Biochemist: Which surface does the binder cover? The target is a hydrogenase maturation protease from Pseudomonadota, and the binder is a 66-residue minibinder.

Target sequence: MPLPPVLVLACGNPSRGDDALGPLLLERLQNWLDGAGLAAGFELIGDFQLQIEHALDLVGRHLVLFIDAGEQTAAPYVFRQARAAGAGAASPSTHALSPEAVLAVLPRIDHEAPPPAFVLCVRGESFALGEGLSAAASSHADAAFELLQFLCRAAERDVWLTRLGAGE

Starting binder: MSEARRAIRDELSSKLRRFRPESREEERELRRAERASPPEAFVRGLRLLGPRRRRLGSRRIRALAS

The two are predicted to dock like this:
Amino acid sequence: MPLPPVLVLACGNPSRGDDALGPLLLERLQNWLDGAGLAAGFELIGDFQLQIEHALDLVGRHLVLFIDAGEQTAAPYVFRQARAAGAGAASPSTHALSPEAVLAVLPRIDHEAPPPAFVLCVRGESFALGEGLSAAASSHADAAFELLQFLCRAAERDVWLTRLGAGE
Amino acid sequence: MSEARRAIRDELSSKLRRFRPESREEERELRRAERASPPEAFVRGLRLLGPRRRRLGSRRIRALAS
């Protein structure tokens, strides 16, 4: 079985309001990829938050997309590139590693250059335990999903680079 | 620079101390990681943690999304 060339890694806790955005988008993407006949090119991985061992999932990929939610993110979402520059990780949260931190682990386990990596961060309004998804976050998710469909129809680095800054 | 690398190393060490092997193969690999030089121990430690994380992560997302 060949390794799917594109990795999509979504993080979030569905029990914490709009932190469900990542898992929600991942599930919608899985269903859509299956229906579109594109699923073989993609591996979808979900977790509550990024961990150092996720670096192993990046080995051998042609493209990587990280998906999460952010309260400080411009609405509806931000689409940006991530690079394995440790100095660029100004001060990662004590609760989770950043995409840049996970990418920085990769050279210690793989001789190849890190894959091109991108981040889709969707604006969330409230992250309280026990809350459902806010109406605003649902709207932001719809906009983000349109971008996801575009990206996955043309899963190439140069195409994804043309969409940097989308949603702003 | 060295602070970020130390933090990653410390986090890996903490995860390995909590790691409970589920097979004889995992037990042997954990011992190898414990005896290895620091660069090799890092790689071996990640290779123990990775498969365990993928199983746990995938199950969590599917369970919560349904």

Structural biologist: The binder's first and third helices cover a hydrophobic patch around target I52, V105 and I109. The third continues past target E53, D57 and D47 toward F48 and P23. All structures and outcomes here are computed, not measured.

Biochemist: The first trial changes the binder's E to H at position 11, L to Y at 49 and R to L at 54. What happens?

Structural biologist: E11 grazes target Q51 and I52, L49 rests on target E53, and R54 forms salt bridges with target E43 and D57. Predicted affinity falls sharply, with no reliable pose. Losing those bridges could matter, but the changes cannot be separated.

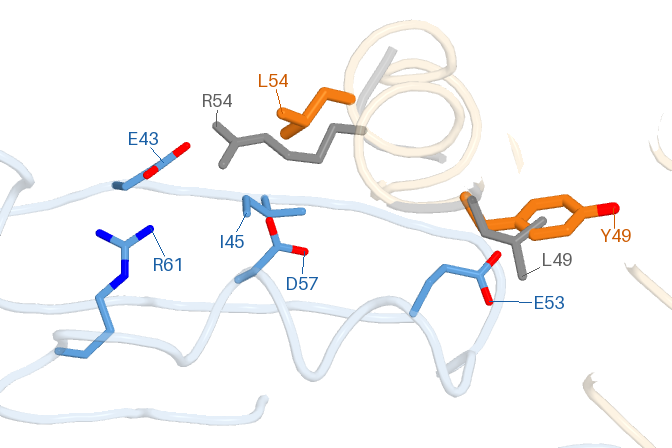
R to L at 54 and L to Y at 49, overlaid on the earlier pose near target E43, E53 and D57, with old side chains gray, new ones orange and target residues blue. Each close-up shows one of several predicted models, with close polar atoms joined by dashes; the description keeps to bonds found in a majority of the models.

Biochemist: And L to F at position 46?

Structural biologist: L46, in the third helix, nestles among target I52, E53, L56 and I109. Predicted binding is greatly reduced, and the placement becomes uncertain. The ring may be too bulky there.

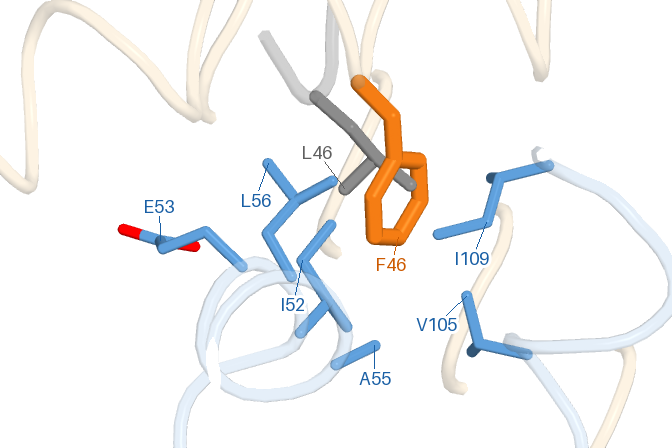
L to F at 46, among target I52, E53, L56 and I109.

Biochemist: What about L to Y at position 49, S to G at 58 and A to V at 65?

Structural biologist: L49 touches target E53, while S58 and A65 only brush target G46 and E27. The set is predicted to be very damaging, leaving no dependable pose. Tyrosine might crowd the site, or glycine loosen the helix.

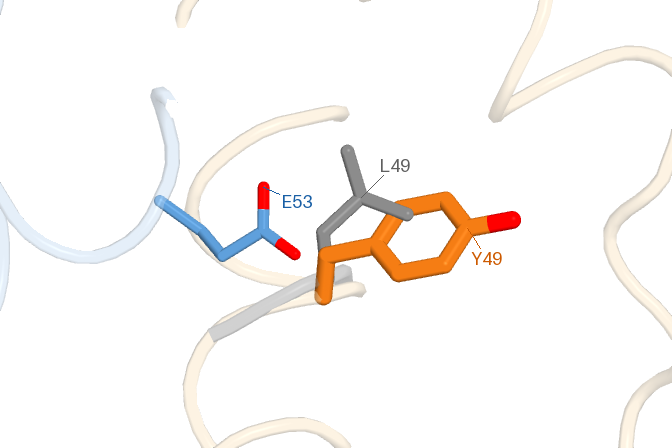
L to Y at 49, beside target E53.

Biochemist: S to R at position 58, alone?

Structural biologist: The serine hardly reaches target G46. Predicted affinity falls. Arginine merely skims target E43, I45 and G46, apparently adding bulk without a salt bridge.

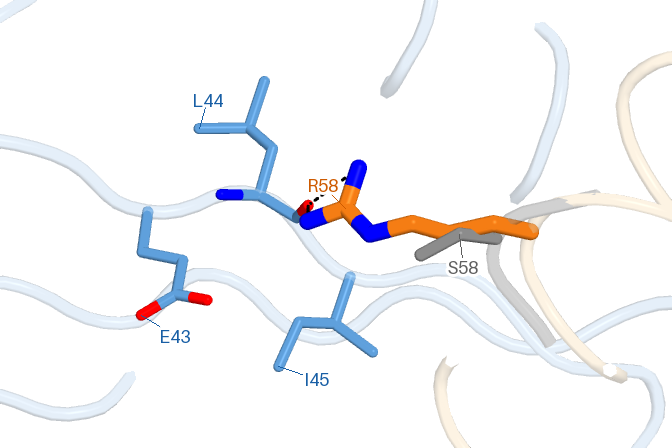
S to R at 58, near target E43, L44 and I45.

Biochemist: How does R to M at position 60 fare?

Structural biologist: R60, late in the third helix, leans on target F48. Predicted binding is improved, making this the best design so far. Methionine keeps that contact and adds target G46 and D47. An uncharged side chain probably settles better against the ring and neighboring backbone.

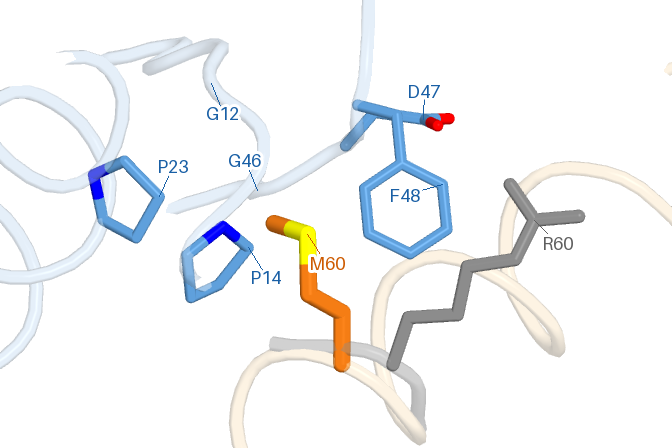
R to M at 60, with target G46, D47 and F48.

Biochemist: With M60 in place, what about I to Q at position 8?

Structural biologist: I8, in the first helix, sits against target V105. Predicted affinity drops steeply, and no pose is trustworthy. In this background, the hydrophobic contact seems hard to give up.

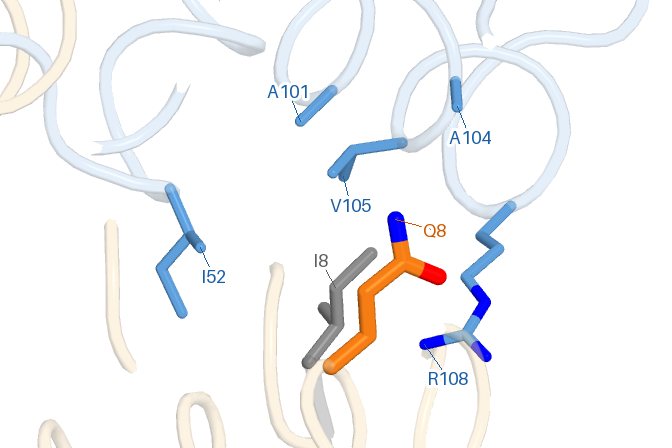
I to Q at 8, overlaid on the earlier pose near target I52, V105 and R108.

Biochemist: Take L to M at position 49, R to H at 53 and M to L at 60.

Structural biologist: L49 meets target E53, and M60 covers target G46 through F48. R53 bridges to target D47 and lies along Q51, E53 and H54. Predicted binding is severely reduced, with no convincing placement. Histidine, shorter and mostly neutral, may lose the bridge, though either other change could contribute.

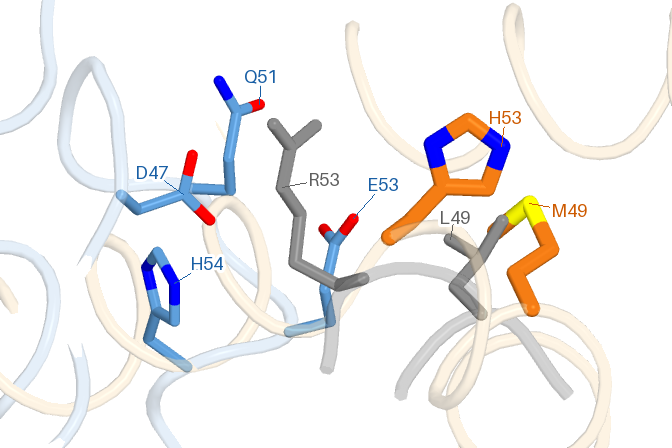
R to H at 53 and L to M at 49, overlaid on the earlier pose near target D47, E53 and H54.

Biochemist: R to Q at position 9?

Structural biologist: R9 lies near target R108, another positive charge. Predicted binding is unchanged. Glutamine hydrogen-bonds to R108, but this exposed pairing seems to add little, and R9 stays.

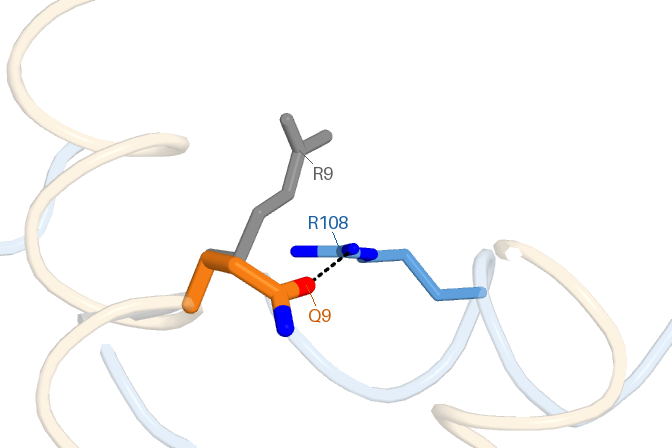
R to Q at 9, beside target R108.

Biochemist: What does M to F at position 60 do?

Structural biologist: M60 lies over target G46, D47 and F48. The change is predicted to be tolerated. The ring also reaches target P14 and P23, while binder R54's contacts shift. The extra packing brings no clear gain, so methionine remains.

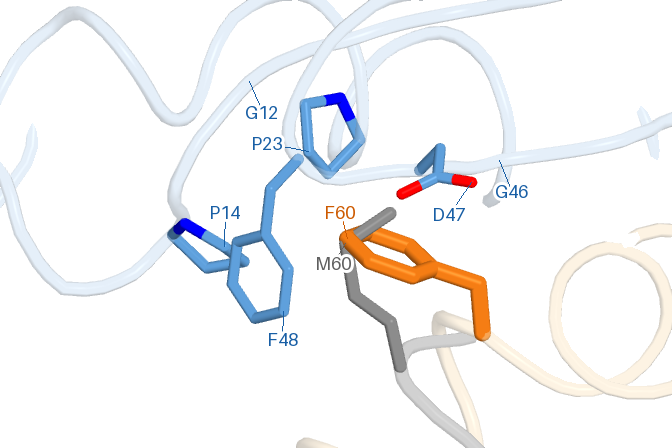
M to F at 60, with target P14, P23 and F48.

Biochemist: And L to R at position 64?

Structural biologist: L64, near the binder's end, touches target P14 and P23. Predicted affinity falls a long way, and the pose is unresolved. Those nonpolar rings probably make poor partners for a charge.

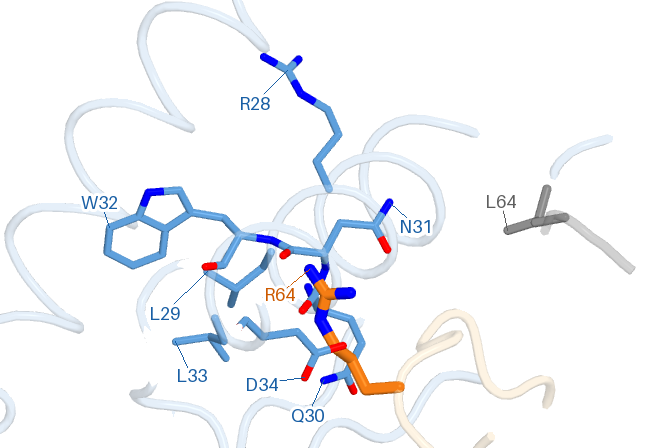
L to R at 64, overlaid on the earlier pose near target Q30, N31 and D34.

Biochemist: Suppose we change I to K at position 8.

Structural biologist: That again replaces the contact with target V105. It is predicted to be highly damaging, with no credible pose. Lysine would plausibly put a positive charge against a hydrophobic patch and near target R108.

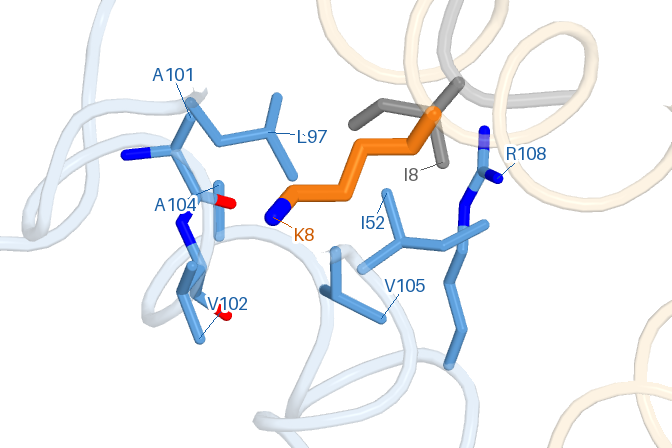
I to K at 8, overlaid on the earlier pose near target I52, V105 and R108.

Biochemist: What about R to I at position 47, L to M at 49 and R to L at 54?

Structural biologist: R47 grazes target L56, L49 contacts target E53, and R54 pairs with target E43 and D57. Predicted binding is much reduced, and the placement is doubtful. Lost salt bridges are again a possible cause, but L49 changes too.

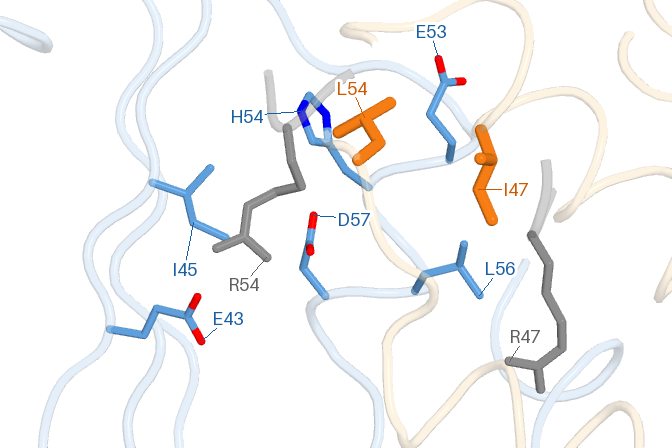
R to L at 54 and R to I at 47, overlaid on the earlier pose near target E43, L56 and D57.

Biochemist: K to L at position 15?

Structural biologist: K15, in the first helix, hydrogen-bonds to target Q51, lies against I52 and forms a salt bridge with E53. Predicted affinity plunges, leaving no reliable pose. Leucine can make neither polar interaction, which likely explains it.

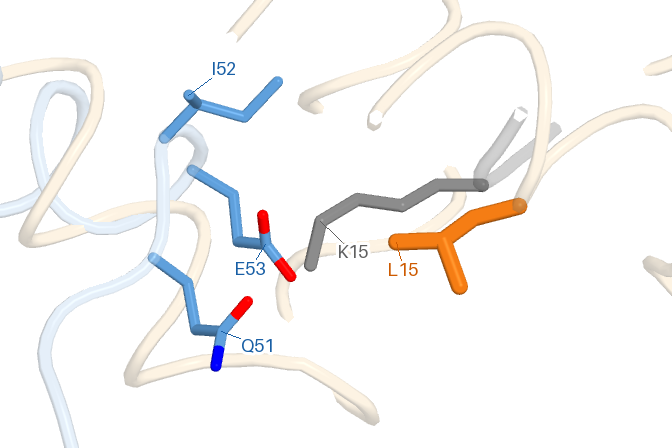
K to L at 15, overlaid on the earlier pose near target Q51, I52 and E53.

Biochemist: Now combine A to F at position 7, I to Q at 8 and M to F at 60.

Structural biologist: A7 has no lasting contact, I8 touches target V105, and M60 covers target G46 through F48. The combination is predicted to be advantageous and becomes the best design so far. F7 reaches target L97, Q8 lies against target I52 and V105 and hydrogen-bonds to R108, and F60 adds target P14 and P23. Alone, Q8 was damaging and F60 neutral, so context matters. The new rings may steady a pose that suits glutamine, but F7 is never tested alone.

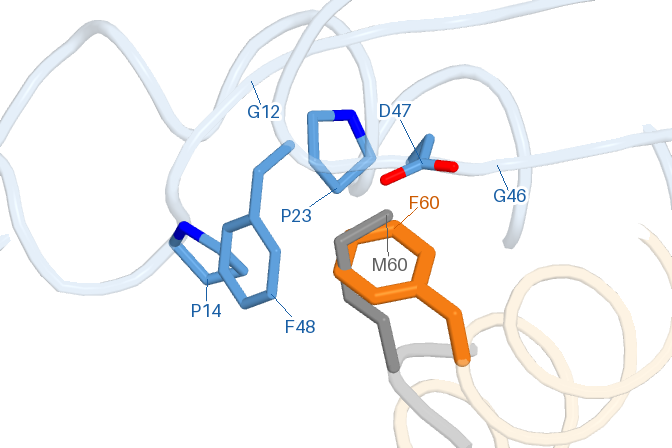
M to F at 60, with target G12, P14, P23 and F48.

Biochemist: On that design, A to R at position 63?

Structural biologist: A63 makes no consistent target contact. Predicted affinity rises, so R63 joins the best design so far. The arginine has no steady partner either, and the contacts do not explain the gain.

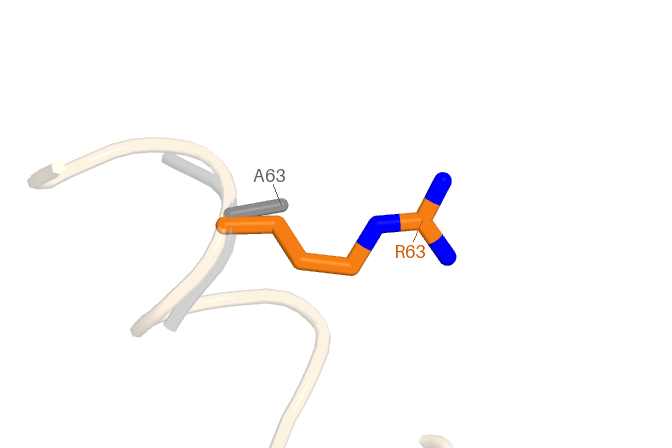
A to R at 63, with no target residue close enough to draw.

Biochemist: E to V at position 11?

Structural biologist: E11 now rests on target I52. Predicted binding is essentially unchanged, and E11 is kept. Valine touches I52 too, suggesting that the contact needs no charge.

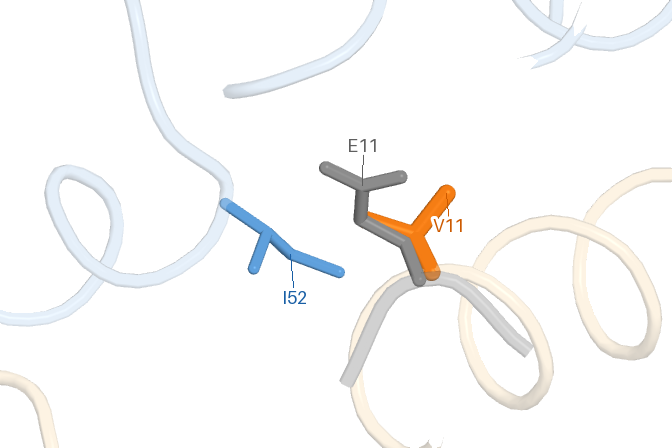
E to V at 11, beside target I52.

Biochemist: How about I to A at position 61?

Structural biologist: I61 fits against target L26, E27, Q30 and L44. Predicted binding is reduced. Alanine retains only L26 and L44, and binder L64 loses target P14, so the larger side chain probably helps seat this end of the helix.

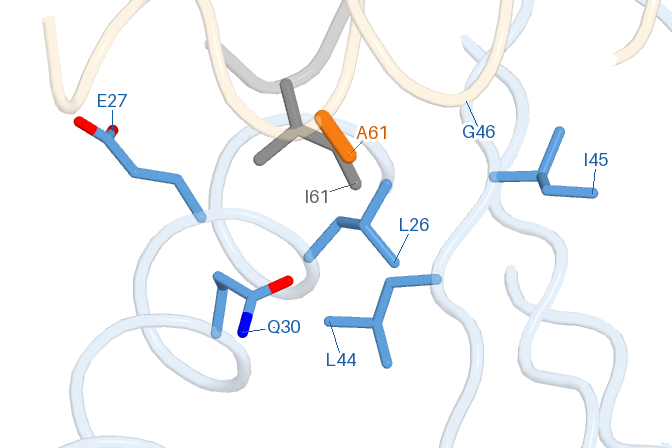
I to A at 61, among target L26, E27, Q30 and L44.

Biochemist: And Q to E at position 8, K to M at 15 and L to R at 64?

Structural biologist: Q8 touches target I52, V105 and R108, K15 engages target Q51 through E53, and L64 meets target P14 and P23. Predicted affinity falls heavily, with no dependable pose. Earlier single changes suggest that losing K15 or adding R64 could suffice, so the effect of E8 is unknown.

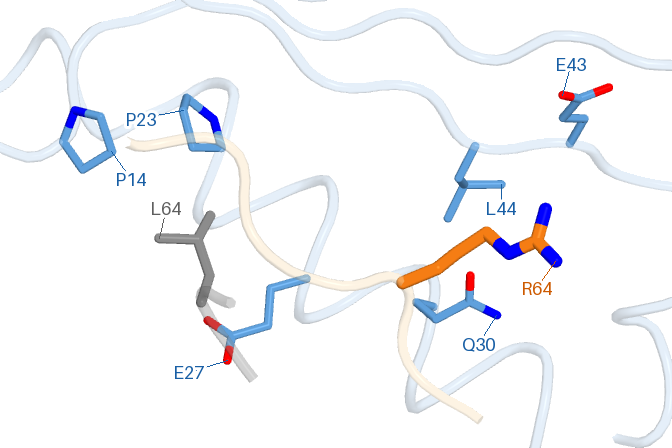
L to R at 64, overlaid on the earlier pose near target P14, P23 and E27.

Biochemist: Which design is best overall?

Structural biologist: The one carrying F7, Q8, F60 and R63. Its predicted binding is greatly improved over the start, and its modelled interface is confident.

Final binder: MSEARRFQRDELSSKLRRFRPESREEERELRRAERASPPEAFVRGLRLLGPRRRRLGSRFIRRLAS

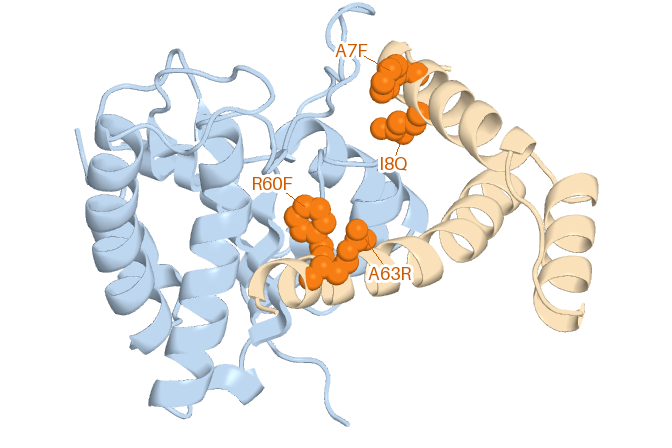
The final complex, with the target pale blue, the binder pale orange and side chains that differ from the start as orange spheres.

Biochemist: So what does this target want from a binder?

Structural biologist: The predictions favor two hydrophobic anchors with positive charges between them. In one, binder F42, V43 and L46 cover target I52, V105 and I109, with F7 nearby on target L97. In the other, the binder needs methionine or phenylalanine at 60 against target F48, a sizeable nonpolar residue at 61 and leucine at 64 on the target's prolines. Between them, binder K15 pairs with target E53. Binder R53 and R54 also bridge to target acids, though neither is changed alone.

The predictions argue against phenylalanine at binder position 46, lysine at 8, leucine at 15, alanine at 61 and arginine at 58 or 64. They favor arginine at 63 for reasons that remain unclear, and glutamine at 8 only in the company of F7 and F60.